User: Which surface does this minibinder cover? The target is a phage tail assembly chaperone from Vibrio, possibly just one domain.

Target: MRITAARNLKYASPDKTVIECEVQCLGELGTDWLPFAMSSSDTEKHGEEAFQRAINGELGEISDYVEPVITPEEAAAMFAESENLWVAQEMDFIDMQIRFHEDSDARATLTEADWRTYRRALRDYVKDGVVTTDTRPKRPIDITATSEASI

Starting binder: MSEEEREYYLGHIARYLKQFYRQTGVPLSFGQVYALAFITVRKQSEYIALLERGMSPEEVLRDYRDILRRLGFDDRIIAILMVKARKMVEKLR

Predicted structure:
Amino acid sequence: MRITAARNLKYASPDKTVIECEVQCLGELGTDWLPFAMSSSDTEKHGEEAFQRAINGELGEISDYVEPVITPEEAAAMFAESENLWVAQEMDFIDMQIRFHEDSDARATLTEADWRTYRRALRDYVKDGVVTTDTRPKRPIDITATSEASI
Amino acid sequence: MSEEEREYYLGHIARYLKQFYRQTGVPLSFGQVYALAFITVRKQSEYIALLERGMSPEEVLRDYRDILRRLGFDDRIIAILMVKARKMVEKLR
Repeated sequence: MRITAARNLKYASPDKTVIECEVQCLGELGTDWLPFAMSSSDTEKHGEEAFQRAINGELGEISDYVEPVITPEEAAAMFAESENLWVAQEMDFIDMQIRFHEDSDARATLTEADWRTYRRALRDYVKDGVVTTDTRPKRPIDITATSEASI
Repeated sequence: MSEEEREYYLGHIARYLKQFYRQTGVPLSFGQVYALAFITVRKQSEYIALLERGMSPEEVLRDYRDILRRLGFDDRIIAILMVKARKMVEKLR
């Protein structure tokens, strides 16, 4: 893969190990300018070579790094994925409780129906990349005894 | 990556670079483009087969996220990709 031209080079990391740009690979990838990243650690040799050409001044000037601004959409996606990781941990715990109930294991708590209801609430908590409520669903509480509540 | 997988992706690199940038705002390196082609050609079929046999969506999505972390994508981009992956998994169930 051969880069025949590059333009609009800018550092994309504060340690200057990544350069974002547009490239042409005439004769291989058509005539369009393609969005591209040059990385000092590219796993492809011709990609690492492109980075070396850039820092050696062969592809023009490289603009300084500008710290990116996270958009509200990106922040919402990051939050939703963080909450999905927590949901996955809770799902593992719920699945264990349901198995304890199925096996009549003494480690089972509450009822199987309680855990299945909580499981349903967790499935609805993050939907289509959106956190649907202001607070996390809470583990069910044993009304006949003091129970731990998840906050 | 197999030679067949690389040849498939070489025929589509320009379109993939433009489409990925349009969808995410992220330009890709050559190594990243080839790694994502691996996921598209090989892992996606494996995930579909596993879901059809009853594997949980959470296990498939966890494996996908781990692959993305190993490929060096930052948390912002992983979150965007996971939103799309969750929608796709939901459609395949």

Advisor: The binder's first two helices and their connecting loop cover the target strand from Leu34 to Ala37 and nearby loops, including the acidic Asp42 and Glu44. Its third and fourth helices lie against a helical surface bearing the target's Met78, Glu81 and Leu85. All structures and outcomes here are predictions, with no measured affinities behind them.

User: Each trial mutates the best binder so far, the template. What happens with leucine 28 to valine, phenylalanine 30 to arginine and arginine 76 to serine?

Advisor: Leu28 shares a backbone hydrogen bond with target Ala37, Phe30 nestles among residues including target Met1, Ile3 and Phe36, and Arg76 forms a salt bridge with target Glu74. The modelled interface deteriorates sharply, leaving no reliable placement for the binder. Burying a charge where the phenyl ring sits is a plausible cause, though the other mutations may contribute.

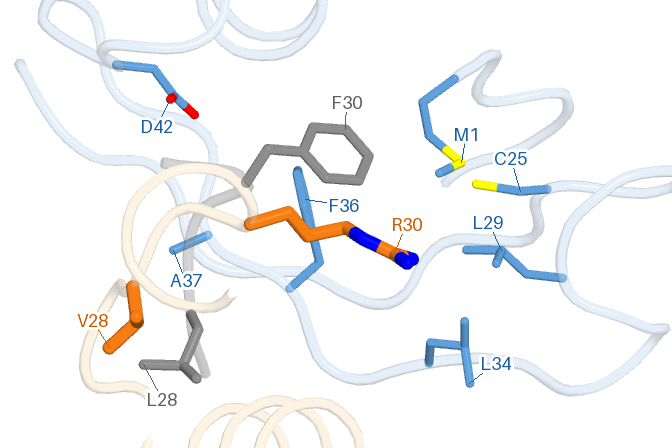
Phenylalanine 30 to arginine and leucine 28 to valine are overlaid on the template's pose, with old side chains gray, new ones orange and target residues, including Met1, Phe36 and Ala37, blue. In every panel, a dashed line is a polar contact in that particular model; the text goes by what most predictions agree on, which may be fewer bonds.

User: And serine 29 to glycine, isoleucine 77 to threonine and isoleucine 78 to alanine?

Advisor: Ser29 rests on target Ala37, while neither isoleucine keeps a steady hold on the target. This variant comes out far behind in the prediction, and its position is uncertain. Glycine may loosen the binder's loop, and the smaller replacements may disturb the packing of helix 4.

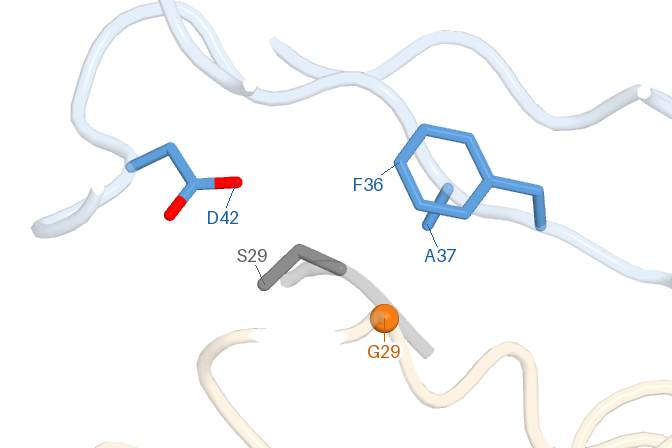
Serine 29 to glycine is overlaid on the template's pose beside target Phe36, Ala37 and Asp42.

User: How about serine 29 to methionine with phenylalanine 30 to asparagine?

Advisor: The serine touches target Ala37, and the ring lies against target Met1, Ile3 and Phe36. The pair is strongly disfavored by the calculation. No dependable pose emerges, perhaps because small, polar asparagine cannot replace the ring's hydrophobic surface.

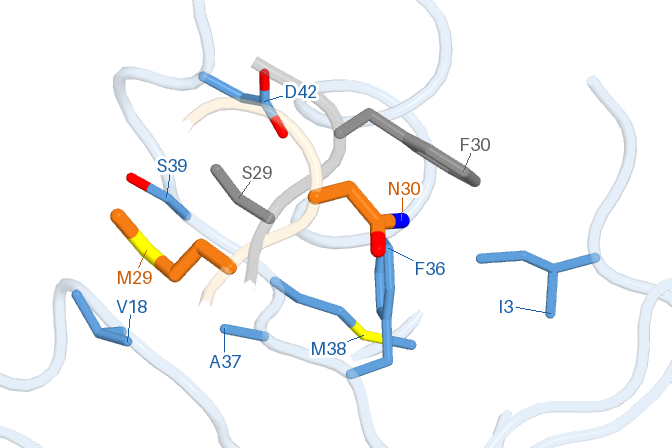
Phenylalanine 30 to asparagine and serine 29 to methionine are placed on the template's pose near target Ile3, Phe36 and Ala37.

User: What about proline 27 to methionine, tyrosine 34 to serine and arginine 76 to valine?

Advisor: Pro27 lies on target Glu20, Pro35 and Phe36, Tyr34 on target Glu44, and Arg76 on target Glu74 and Met78. These mutations are predicted to weaken binding greatly. Met27 keeps proline's partners, but Ser34 only grazes the target and Val76 has no lasting contact. Binder Ser29 gains a hydrogen bond to target Asp42, while binder Ala79 leaves target Ala77 and Met78. Reduced packing in several places may explain the decline.

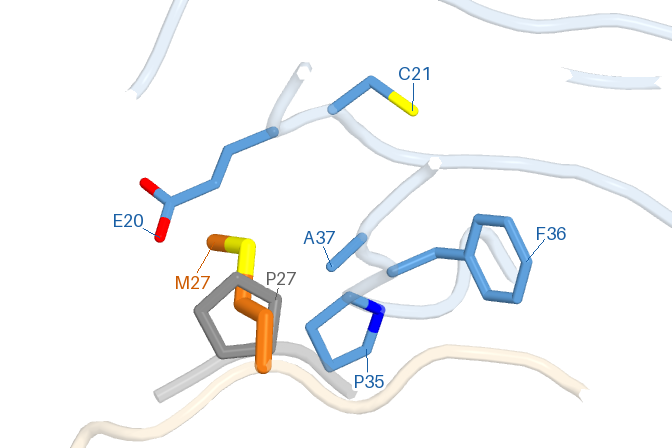
Proline 27 to methionine is shown with target Glu20, Pro35 and Phe36.

User: What follows from serine 29 to glycine, glycine 31 to leucine and glutamate 52 to leucine?

Advisor: Ser29 meets target Ala37, Gly31 hydrogen bonds through its backbone to target Asp42, and Glu52 has no regular target partner. The combination is computed to be highly unfavorable, with no trustworthy pose. A side chain at binder position 31 could obstruct the close approach that this hydrogen bond needs.

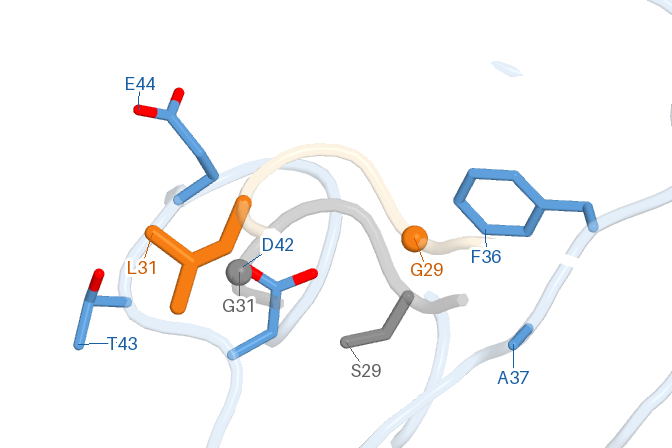
Serine 29 to glycine and glycine 31 to leucine appear beside target Ala37, Asp42 and Glu44.

User: And leucine 10 to arginine with proline 27 to phenylalanine?

Advisor: Leu10 only brushes target Met1 and Leu29, and Pro27 covers target Glu20, Pro35 and Phe36. The modelled interface improves, and this becomes the template. Arg10 now leans on target Met1, while Phe27 keeps proline's contacts and adds target Ala37. The broad ring and arginine's long side chain probably cover more surface, but their contributions cannot be separated.

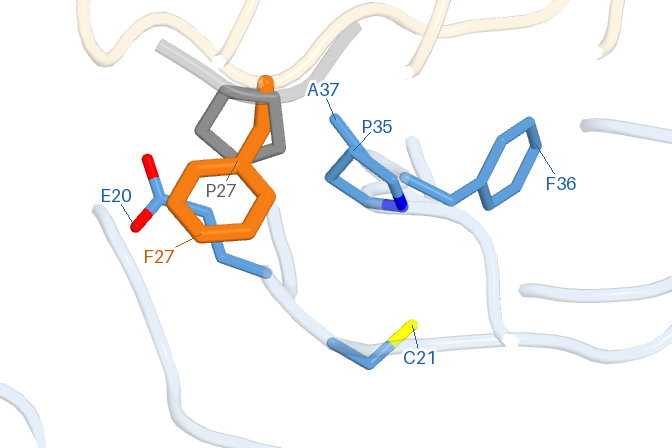
Proline 27 to phenylalanine is shown against target Glu20, Pro35, Phe36 and Ala37.

User: How do leucine 28 to methionine and phenylalanine 30 to arginine fare?

Advisor: Leu28 pairs its backbone with target Ala37, and Phe30 still sits by target Met1, Ile3 and Phe36. The variant falls far behind the new template in the prediction and cannot be placed with confidence. Again, arginine's charge seems poorly suited to those nonpolar neighbors.

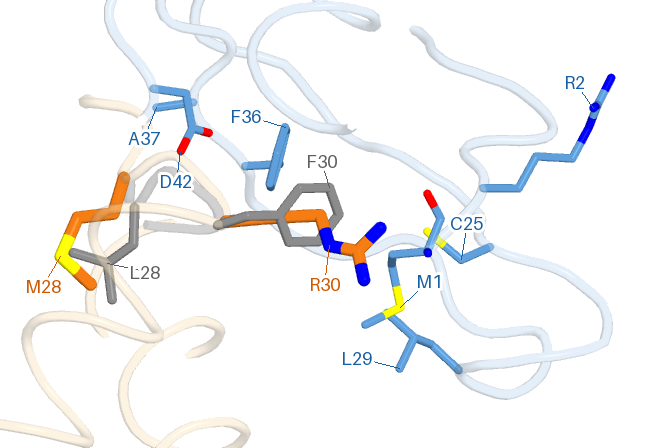
Phenylalanine 30 to arginine and leucine 28 to methionine are overlaid on the template's pose near target Met1, Phe36 and Ala37.

User: What about phenylalanine 30 to tyrosine, glycine 31 to asparagine and arginine 76 to alanine?

Advisor: Besides the ring's packing, the backbones of Phe30 and Gly31 both bond to target Asp42. Arg76 contacts target Glu74 and Met78. The calculation heavily disfavors this set, and the binding arrangement is unresolved. Tyrosine's hydroxyl or asparagine's added bulk might crowd a tight site.

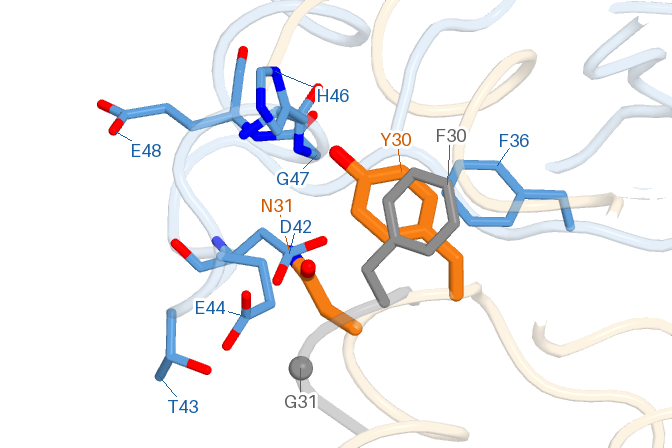
Phenylalanine 30 to tyrosine and glycine 31 to asparagine are placed on the template's pose beside target Phe36, Asp42 and Gly47.

User: And leucine 28 to isoleucine with serine 29 to isoleucine?

Advisor: Leu28 has its backbone bond to target Ala37, while Ser29 in this template only skims target Phe36, Ala37, Ser39 and Asp42. The prediction is essentially unchanged, so the template stays. Ile28 preserves the bond, which needs no particular side chain, and Ile29 rests against target Ala37 and Asp42. That gain may be offset as binder Phe30 and Tyr34 leave target Glu44 and binder Arg62 loses its salt bridge to target Asp92.

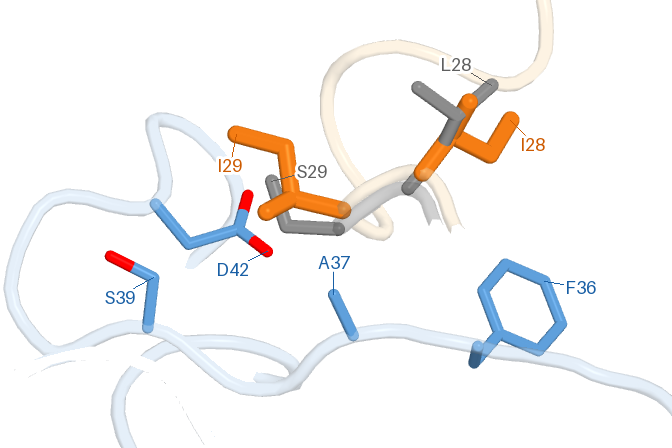
Serine 29 to isoleucine and leucine 28 to isoleucine appear with target Phe36, Ala37 and Asp42.

User: What happens with phenylalanine 27 to aspartate, serine 29 to glycine and phenylalanine 30 to tyrosine?

Advisor: Phe27 spans target Glu20 and Pro35 through Ala37, Ser29 makes glancing contacts, and Phe30 adjoins target Met1, Ile3 and Phe36. The modelled interface deteriorates severely, with no convincing pose. Aspartate removes a packing surface and may repel target Glu20, although both accompanying mutations also occur in earlier disfavored variants.

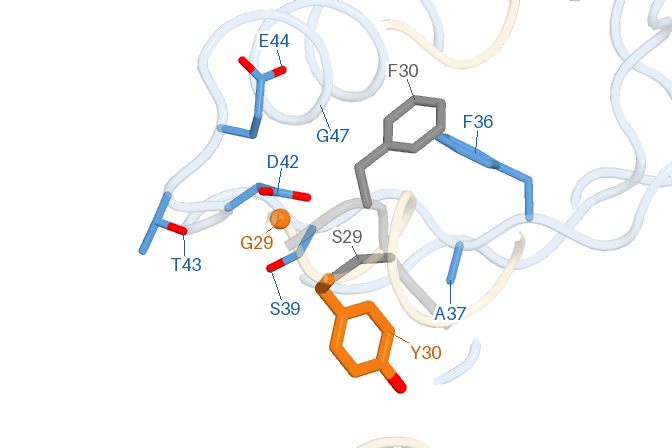
Phenylalanine 30 to tyrosine and serine 29 to glycine are shown near target Phe36, Asp42 and Gly47.

User: How about lysine 18 to glutamine, tyrosine 21 to lysine and glycine 31 to leucine?

Advisor: Lys18 forms a salt bridge with target Asp32 and touches target Leu34, Tyr21 lies on target Pro35, and Gly31 bonds to target Asp42. Together the mutations are predicted to weaken binding substantially. The new contacts cannot be read reliably, but a lost charge pair, a lost ring and crowding at binder position 31 could all contribute.

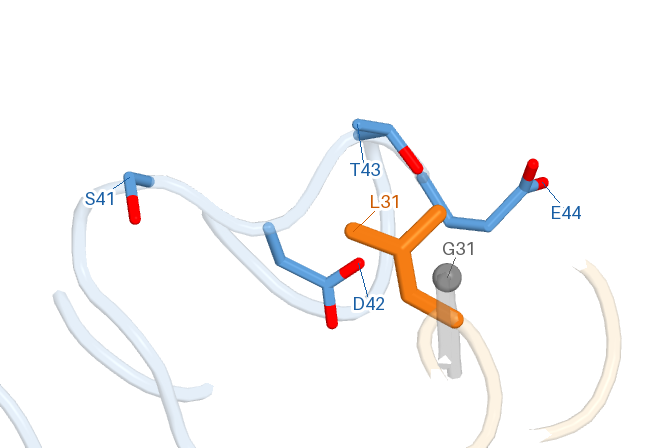
Glycine 31 to leucine is overlaid on the template's pose beside target Asp42, Thr43 and Glu44.

User: And glycine 11 to proline, leucine 17 to methionine and threonine 24 to serine?

Advisor: Of these helix 1 residues, only Leu17 consistently touches the target, at Leu34. The variant comes out ahead in the prediction, and all three mutations enter the template. Met17 reaches both target Leu34 and Phe36, while Pro11 and Ser24 make no steady contact. Binder Ser29, Arg65 and Arg69 gain packing with target Asp42, Asn84 and Leu85, respectively. Meanwhile, binder Arg62 parts from target Asp92, and binder Arg76 from target Glu74 and Met78. Flexible methionine may fit the hydrophobic strand better, but the trial does not isolate it.

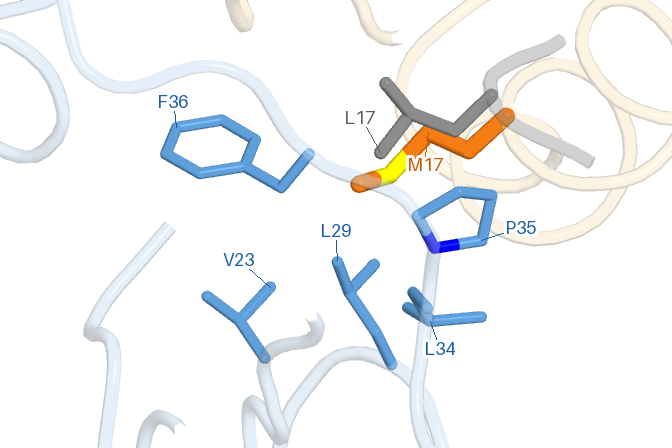
Leucine 17 to methionine is shown with target Leu34, Pro35 and Phe36.

User: What about alanine 14 to valine, serine 29 to leucine and arginine 65 to histidine?

Advisor: Ala14 touches target Leu29 and Leu34, and Ser29 meets target Asp42. Arg65 forms a salt bridge with target Glu81 and lies along target Asn84 and Leu85. This set is computed to be unfavorable. Val14 keeps the same partners, and the new leucine extends over target Ala37 through Ser39, but His65 retains only target Leu85. Binder Arg69 also loses target Leu85 and Asp92. The missing salt bridges probably outweigh the added packing.

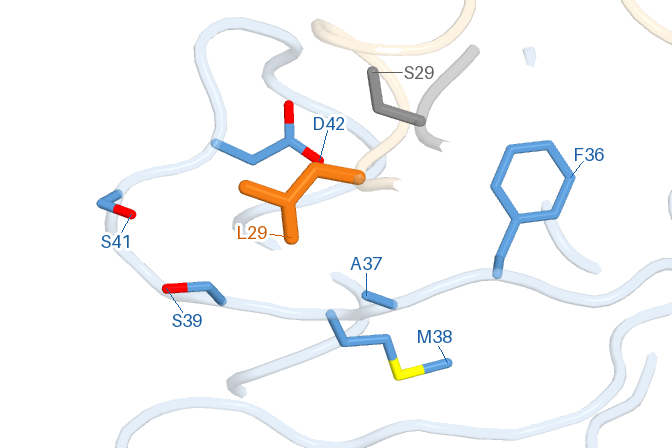
Serine 29 to leucine appears beside target Ala37, Met38, Ser39 and Asp42.

User: How do tyrosine 21 to histidine and arginine 53 to lysine fare?

Advisor: Tyr21 rests on target Pro35, and Arg53 has no stable target contact. The pair is disfavored by the calculation. His21 still touches that proline, while binder Val83 loses target Glu81. A smaller, more polar ring may cover proline less well, though the contacts do not settle the cause.

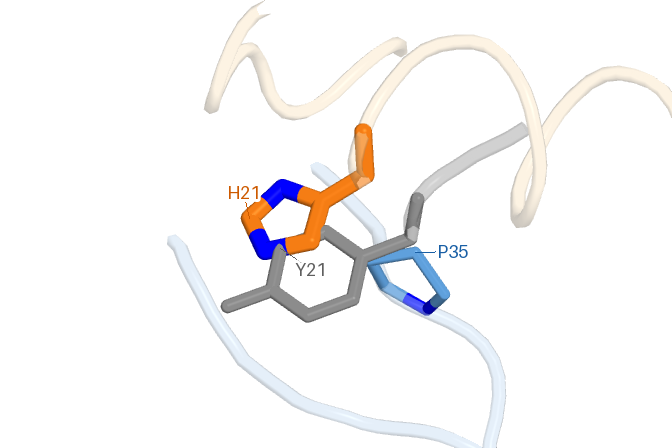
Tyrosine 21 to histidine is shown against target Pro35.

User: And tyrosine 21 to histidine with proline 57 to alanine and lysine 91 to glutamate?

Advisor: Only Tyr21 has a steady partner, target Pro35. The modelled interface deteriorates, so the template stays. His21 keeps the contact, but binder Arg76 loses a salt bridge to target Glu20, and binder Ala79 leaves target Met78. Two setbacks sharing histidine suggest that tyrosine suits this spot better, without proving it.

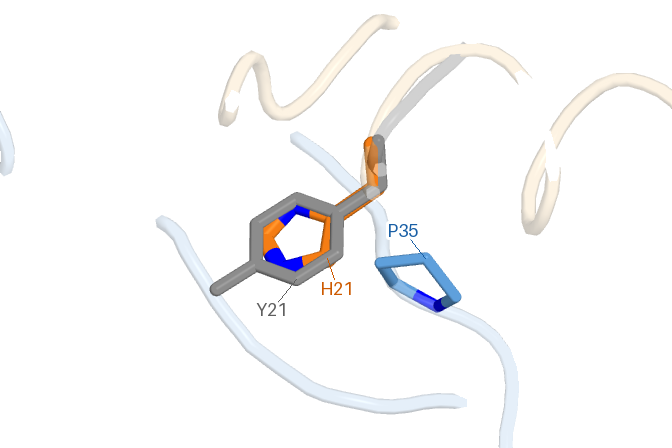
Target Pro35 is drawn beside the binder's tyrosine 21 to histidine mutation.

User: Which design is best overall, and what does this target want from a binder?

Advisor: The best carries Arg10, Pro11, Met17, Ser24 and Phe27, and comes out far ahead of the starting binder in the prediction.

Final binder: MSEEEREYYRPHIARYMKQFYRQSGVFLSFGQVYALAFITVRKQSEYIALLERGMSPEEVLRDYRDILRRLGFDDRIIAILMVKARKMVEKLR

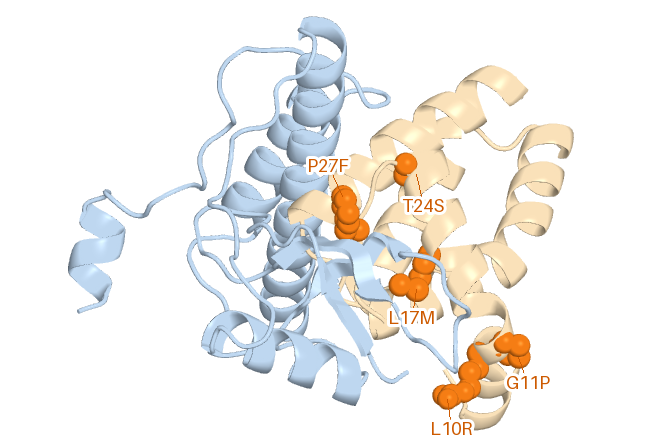
The whole final complex shows the target in pale blue and the binder in pale orange, with side chains that differ from the start as orange spheres.

The predictions favor broad hydrophobic coverage of the target strand from Leu34 to Ala37, supplied by the binder's flexible Met17 and aromatic Tyr21 and Phe27. Next to these, they favor a backbone bond from binder position 28 to target Ala37, a nonpolar ring at binder position 30 against target Met1, Ile3 and Phe36, and glycine at binder position 31 beside target Asp42.

Around this center, the favored design offers long, positive side chains: binder Arg6, Arg10, Lys18, Arg69 and Arg76 pair with target Glu44, Glu28, Asp32, Asp92 and Glu20, respectively, and binder Arg65 and Arg86 share target Glu81.

On the binder, the calculation tolerates paired isoleucines at 28 and 29. It disfavors variants with charged or polar replacements at 30, even tyrosine, and those with added bulk at 31, glycine at 29, aspartate at 27, histidine or lysine at 21, or histidine at 65. Because every trial combines mutations, each of these preferences remains an inference.